# Side-chain substitutions in a minibinder against a DUF2384 protein

The target was a DUF2384 domain-containing protein from Mycobacteroides chelonae, possibly a single domain of it. Its site was a largely helical surface of nonpolar and charged residues, bordered by loops.

Target sequence: MASGAVDAEPSLDPREVVMAQARMILGDPLAALVNGSLSEPADSGQRDVQFMRSSVALAAFRLVAERNGEGLAKNWLISANGMADEAPVDLLYQGRYSDVMAAAETLVLSQ

Starting minibinder, 93 residues: MEEEIKKFEEKIEKFSPEEREEIRKKKEEVLKKMEKLSEEEQKKIEKLIEAAIHFLIKVVLPQMEELGFSPSAQLRVFKSTVEAYLDFFLSIL

Here is the predicted structure of the unmutated complex.
Amino acid sequence: MASGAVDAEPSLDPREVVMAQARMILGDPLAALVNGSLSEPADSGQRDVQFMRSSVALAAFRLVAERNGEGLAKNWLISANGMADEAPVDLLYQGRYSDVMAAAETLVLSQ
Amino acid sequence: MEEEIKKFEEKIEKFSPEEREEIRKKKEEVLKKMEKLSEEEQKKIEKLIEAAIHFLIKVVLPQMEELGFSPSAQLRVFKSTVEAYLDFFLSIL
């Protein structure tokens, strides 16, 4: 019998699933940088922002890692990479989510 | 809910054959693990799956459209979110 399955529904916020998976895949330090995972709980508006940062970071990471490996993808997220003059995480902080995806797509296509 | 499931499946059809097969394998593994659960536990997981599909179709996709994501970026975020949910279900089952 699988343990843990019974209790998920009442406390499950759909945004939290994505944020938790981002932490597992990116690692805690990078995920904290990306979505501002602090010890304090976020209200719903802050959770929407954390969700957007996490979901876009995760999607961009997977796209870059798929073609270039996880190490390059993690470094890419935090490096000021030529095209935008700013790191993808800084674009996330500015709410420039579509720009992050465009940058990831451009990088992959240049490979 | 039936309309949302249909829209969800339509988006999955836009993935590459390799991407669809990868998703299919994870879905199959989730279903196998669910078969080992009691009827009550299965219903709880089914409700979570329905909530995930609703979130993807009614919240995530419209939000990406509003924020100006390109069609390819929308599909990539959709795929990544589906994978996150499948991995979550595999982790709790």
């Amino acid at each position: 019998m699988a343990s843990g399955a019974v209790d998920a529904e009442p406390s499950l916020d759909p945004r939290e699933v994505v944020m938790a998976q981002a932490r597992m895949i990116l690692g805690d330090p990078l995920a904290a940088l990306v979505n501002g995972s602090l010890s304090e709980p976020a209200d719903s508006g802050q959770r929407d922002v954390q969700f957007m940062r996490s979901s876009v970071a995760l999607a961009a990471f997977r796209l870059v890692a798929e073609r270039n490996g996880e190490g390059l993808a993690k470094n890419w997220l935090i490096s000021a990479n030529g095209m935008a003059d700013e790191a993808p995480v800084d674009l996330l902080y500015q709410g420039r989510y579509s720009d992050v995806m465009a940058a990831a797509e451009t990088l992959v296509l240049s490979q | 809910m039936e309309e949302e499931i249909k829209k969800f499946e339509e988006k999955i059809e836009k993935f590459s054959p390799e991407e669809r097969e990868e998703i299919r394998k994870k879905k199959e593994e989730v279903l196998k693990k669910m078969e080992k659960l009691s009827e009550e536990e299965q219903k709880k997981i089914e409700k979570l799956i329905e909530a995930a599909i609703h979130f993807l179709i009614k919240v995530v996709l419209p939000q990406m459209e509003e924020l100006g994501f390109s069609p390819s970026a929308q599909l990539r975020v959709f795929k990544s979110t589906v994978e996150a949910y499948l991995d979550f279900f595999l982790s709790i089952l």

All structures were modeled, so every effect on binding is a prediction rather than a measurement. The binder engaged the site mainly through helices 3 and 4 and their connecting loop. Each design was built from and compared with the incumbent, the best design up to that point.

## 1. F55D

F55D was predicted to diminish binding. In binder helix 3, F55 had packed against target P14, R15 and F51. Aspartate kept only the P14 contact and placed a negative charge near target D13, so lost packing and repulsion probably both contributed.

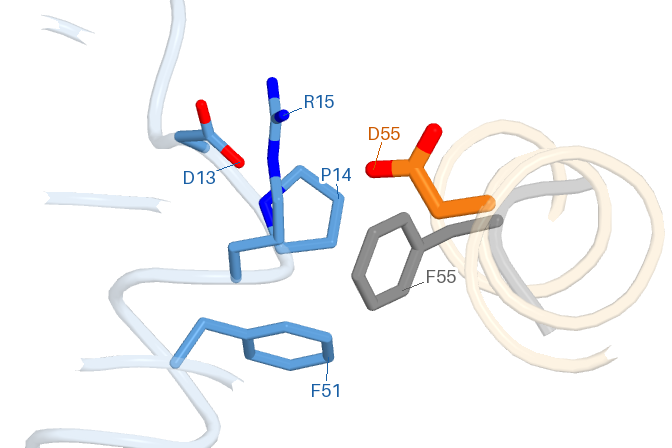
F55D with target D13, P14, R15 and F51, showing the old side chain in gray, the new one in orange and target residues in blue. Each close-up shows one of several predicted models, with close polar atoms joined by dashes; the text goes by what most predictions agree on, which may be fewer bonds.

## 2. E41D/K44L/F69I/L93I

A large drop in binding was predicted for E41D/K44L/F69I/L93I. The binder's loop residue F69 had covered target V56, Y97, S98 and M101, whereas isoleucine reached only Y97. Binder S72 and A73 also lost hydrogen bonds to target E105. The other substituted positions had made little or no contact, but no single cause was isolated.

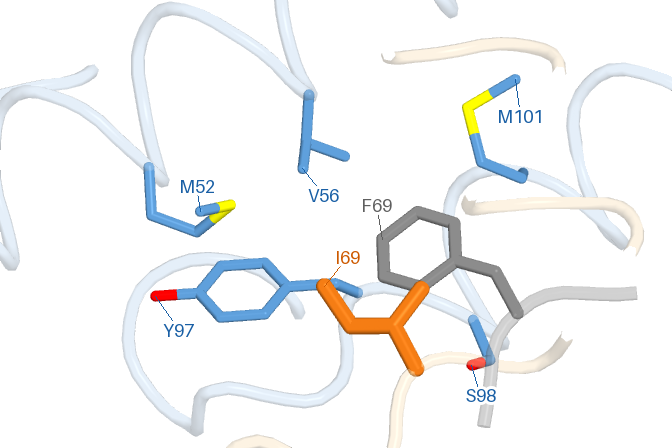
F69I with target M52, V56, Y97, S98 and M101.

## 3. E83D

Though conservative, E83D was predicted to diminish binding. This helix 4 position kept its salt bridge to target R62, but the shorter side chain no longer packed against it. Binder Q63 and L67 also lost contact with target M52, suggesting that the effect spread beyond the charge pair.

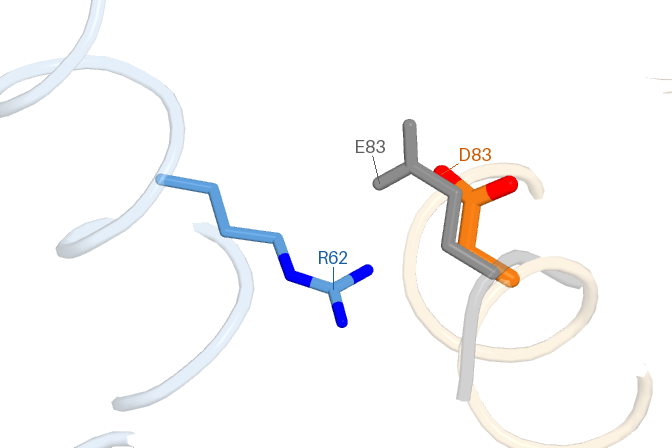
E83D with target R62.

## 4. L67N

L67N was predicted to boost binding and became the incumbent. The helix 3 leucine had packed against target M52, while asparagine only grazed M52, Y97 and S98. Binder S80 also lost a backbone hydrogen bond with target R62. These contacts did not explain the gain.

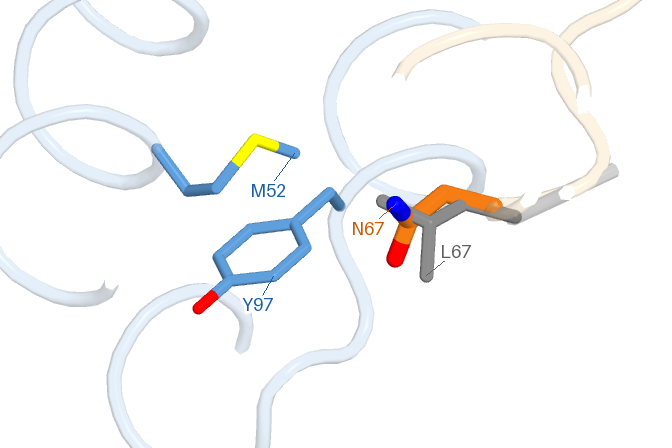
L67N with target M52 and Y97.

## 5. G68N/F69N/V77E/D87T

G68N/F69N/V77E/D87T was predicted to diminish binding sharply, and no reliable complex emerged. The design replaced a binder loop glycine, the broadly packed F69 ring and the D87 salt bridge to target R62. It also put a charge where binder V77 had met nonpolar target A59 and M101. Any of these could have been costly.

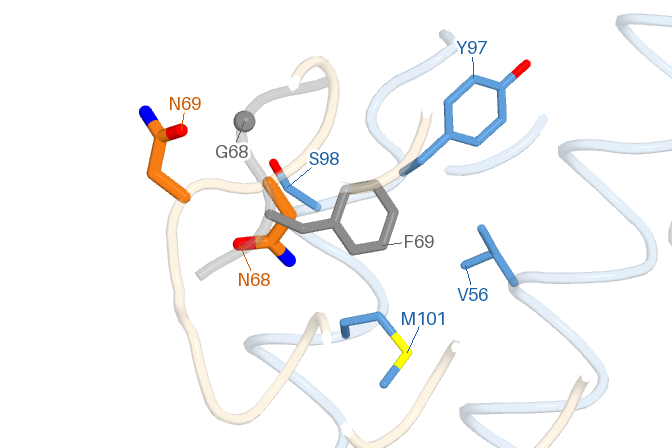
F69N/G68N laid onto the earlier design's pose, with target V56, Y97, S98 and M101.

## 6. N67L/T81I

Predicted binding was essentially unchanged by N67L/T81I, and the incumbent stayed. The restored leucine packed against target Y97, and isoleucine in helix 4 firmed up a marginal contact with target V18. Binder M64, however, lost target M52. Opposing effects may have canceled.

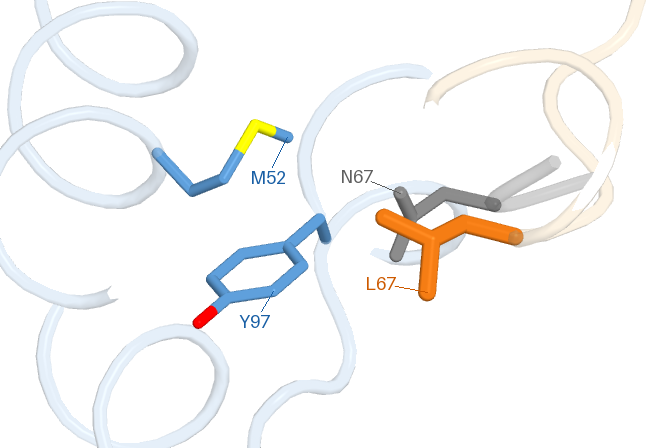
N67L with target M52 and Y97.

## 7. S70T

S70T alone was predicted to diminish binding greatly. The loop serine had brushed target E105, while threonine made no lasting contact. Nearby, binder A73 lost its backbone hydrogen bond to E105, and binder F69 exchanged target S98 for M52. The branched side chain may have fitted poorly in this version of the loop.

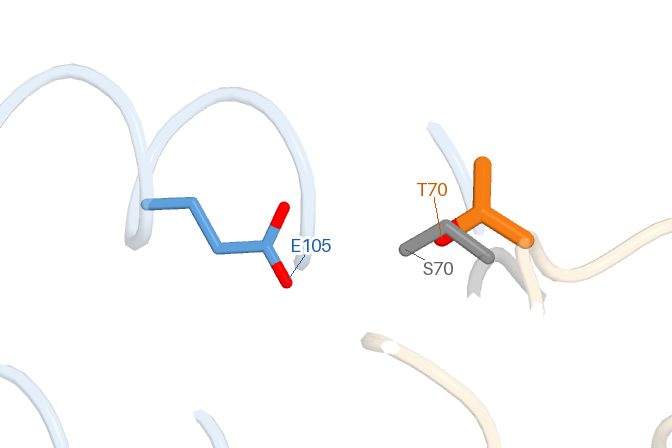
S70T with target E105.

## 8. Y85M/S91N

For Y85M/S91N, the prediction was much diminished binding. Methionine preserved the packing of this helix 4 position against target P14 and V17, but could not replace the tyrosine's hydrogen bond to the P14 backbone. Binder N91 only skimmed target Q21 and M24. The missing hydroxyl was a plausible cause, although binder A73 also lost its bond to target E105.

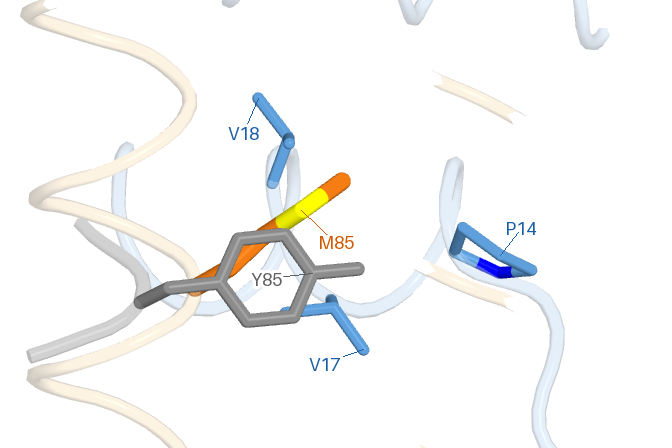
Y85M with target P14, V17 and V18.

## 9. S80G/Y85A

S80G/Y85A was predicted to diminish binding severely, with no dependable bound arrangement. Binder S80 had rested against target A59, and Y85 had supplied both packing and a hydrogen bond at target P14. Truncating both probably removed too much surface, and glycine may also have destabilized helix 4.

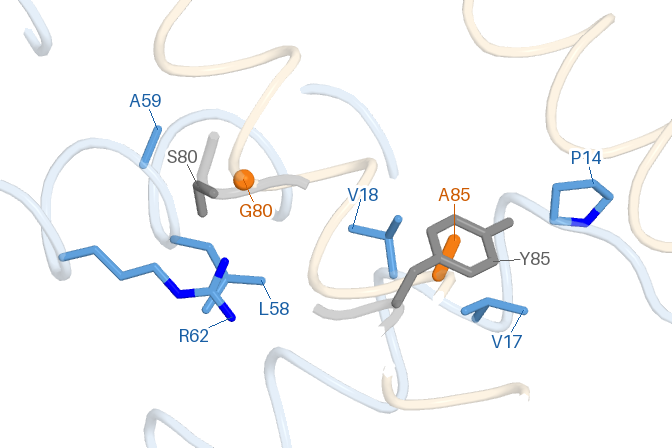
S80G/Y85A with target P14, V17, V18, L58, A59 and R62.

## 10. K79H/S80E/E83W/F88S

Predicted binding fell steeply with K79H/S80E/E83W/F88S, and the binder could not be placed with confidence. These helix 4 substitutions removed the residues that had formed salt bridges with target E66 and R62, along with the ring covering target L12 and V17. Glutamate may also have crowded target A59. Their separate effects were unresolved.

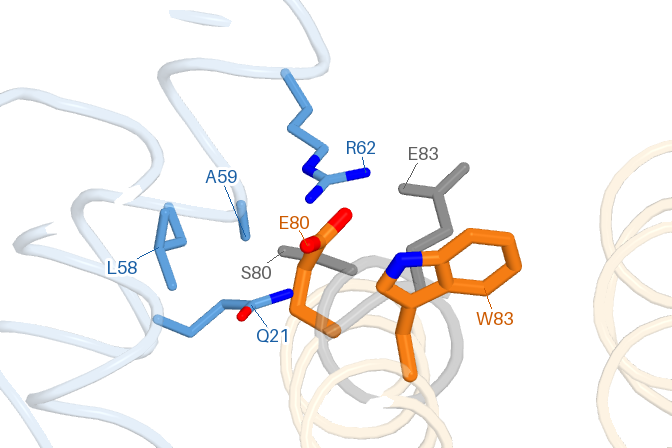
S80E/E83W with target Q21, L58, A59 and R62.

## 11. F55Y/F69Y/S72A/D87S

F55Y/F69Y/S72A/D87S was predicted to diminish binding substantially and yielded no trustworthy complex. Two well-packed binder rings gained hydroxyl groups, which can be costly to bury. Binder S72 lost the hydroxyl that had bonded to target E105, and position 87 lost the charge that had paired with target R62.

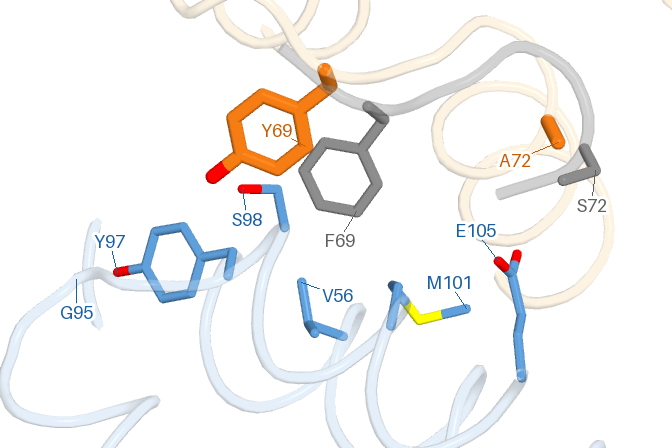
F69Y/S72A with target V56, G95, Y97, S98, M101 and E105.

## 12. N67I/R76Y/A84V/S91Y

Together, N67I/R76Y/A84V/S91Y were predicted to diminish binding. Binder I67, V84 and Y91 added packing against target Y97, V18 and M24, respectively. Tyrosine at binder position 76 lay against target A59 and L63, but lacked the arginine's M101 contact and E66 salt bridge. Binder Q63 and M64 also lost target M52. The added nonpolar contacts apparently did not compensate.

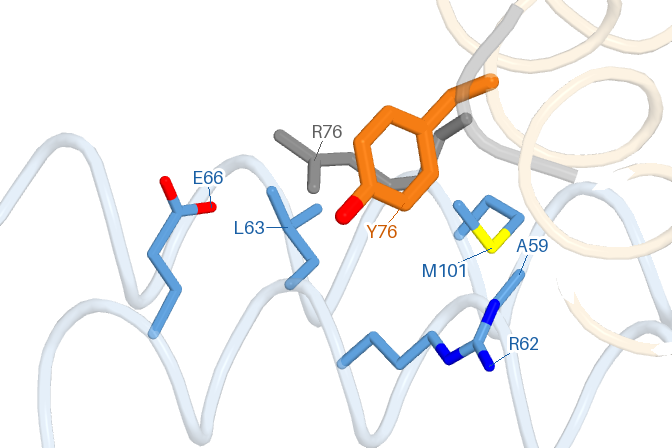
R76Y with target A59, R62, L63, E66 and M101.

## 13. A51I/Q63M/F69L/S70T

A boost in binding was predicted for A51I/Q63M/F69L/S70T, which became the incumbent with L67N retained. In binder helix 3, I51 just reached target P14, and M63 extended the glutamine's contact with target M52 to D48 and F51. Binder V60 gained target F51, and N67 settled against M52 and Y97. In the loop, L69 kept only target Y97, and T70 made no stable contact.

Better helix 3 packing may have outweighed these losses, though no substitution could be credited individually. Since S70T had been unfavorable alone, it was either offset here or better accommodated beside leucine.

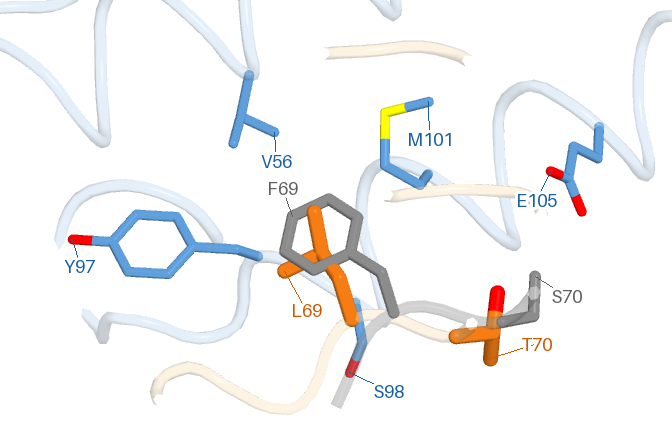
F69L/S70T with target V56, Y97, S98, M101 and E105.

## 14. V60A/N67D

V60A/N67D was predicted to diminish binding. Binder A60 still touched target F51, and D67 still met target M52 and Y97, so the contact partners offered little explanation. Alanine's smaller surface, or a charge beside nonpolar side chains, might have been responsible.

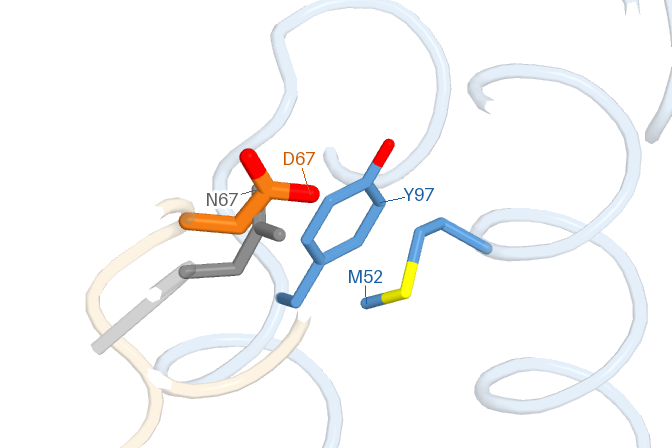
N67D with target M52 and Y97.

## 15. I51Y/F55M

The pair I51Y/F55M was also predicted to diminish binding. Binder Y51 packed more firmly against target P14, and M55 retained target P14, R15 and F51, while binder E83 stopped packing against target R62. Flexible methionine may have filled its site less well than a flat ring, but the contacts did not establish this.

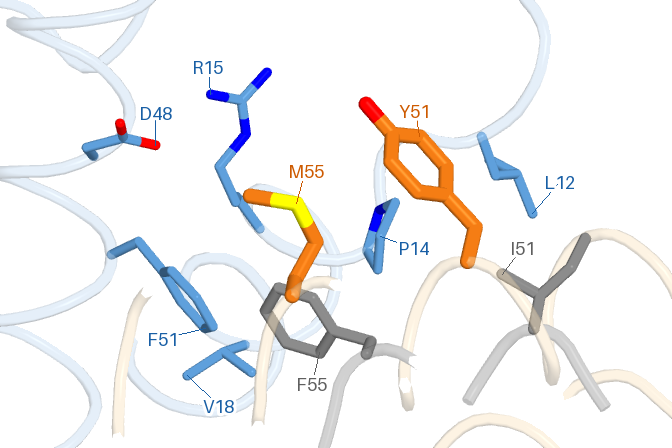
F55M/I51Y with target L12, P14, R15, V18, D48 and F51.

## 16. V60F/A84S

V60F/A84S was predicted to boost binding and became the incumbent. The larger binder F60 kept target F51 and reached S55. Binder S84 preserved packing against target Q21 and added a hydrogen bond to R62. Further along helix 3, L48 gained target P10 and S11, and I51 gained L12. Either substitution could have driven the improvement, which came despite binder M63 losing target D48 and E83 losing its packing against R62.

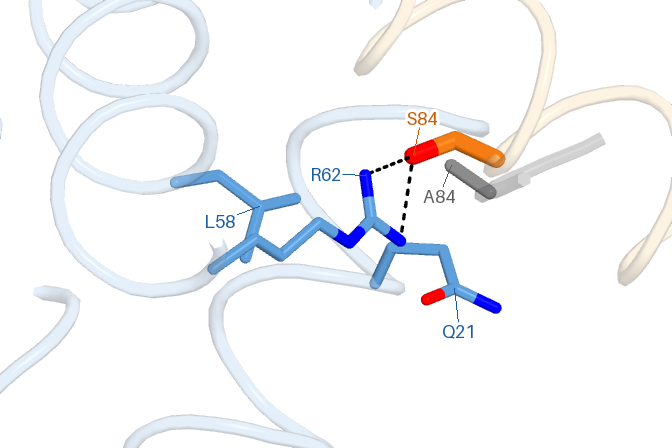
A84S with target Q21, L58 and R62.

## Final design and target preferences

Design 16 was the best overall and carried A51I/V60F/Q63M/L67N/F69L/S70T/A84S. Its interface was modeled with confidence, and it was predicted to bind far better than the starting design.

Final sequence: MEEEIKKFEEKIEKFSPEEREEIRKKKEEVLKKMEKLSEEEQKKIEKLIEIAIHFLIKVFLPMMEENGLTPSAQLRVFKSTVESYLDFFLSIL

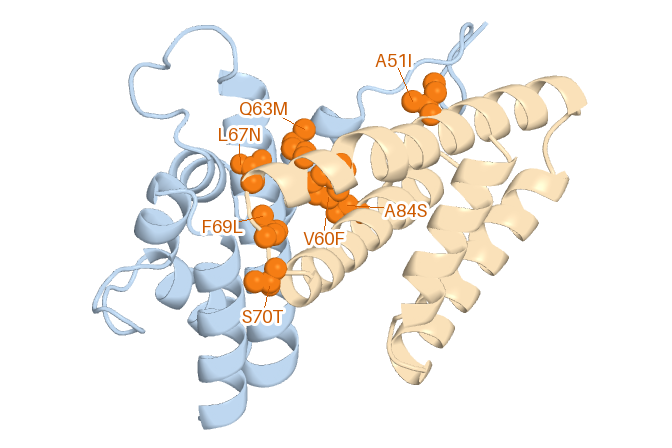
The final complex, with the target in pale blue, the binder in pale orange and side chains that differ from the start as orange spheres.

The predictions favored nonpolar coverage of target P14, F51 and M52 by binder helix 3, with phenylalanines at 55 and 60, methionine at 63 and a neutral asparagine at 67. Leucine at 69 sufficed against target Y97 in the final loop. In helix 4, binder V77 covered target A59 and M101, F88 covered L12 and V17, and Y85 combined packing with a hydrogen bond to the P14 backbone. Charged target residues were matched with polar partners: binder S80, E83 and S84 for R62, and binder R76 for E105 in the final model.

The predictions disfavored aspartate at binder position 55, shortening E83 and introducing T70 on its own. Designs that replaced Y85 or R76, or put a charge at 67, 77 or 80, also fared worse, although each carried other substitutions.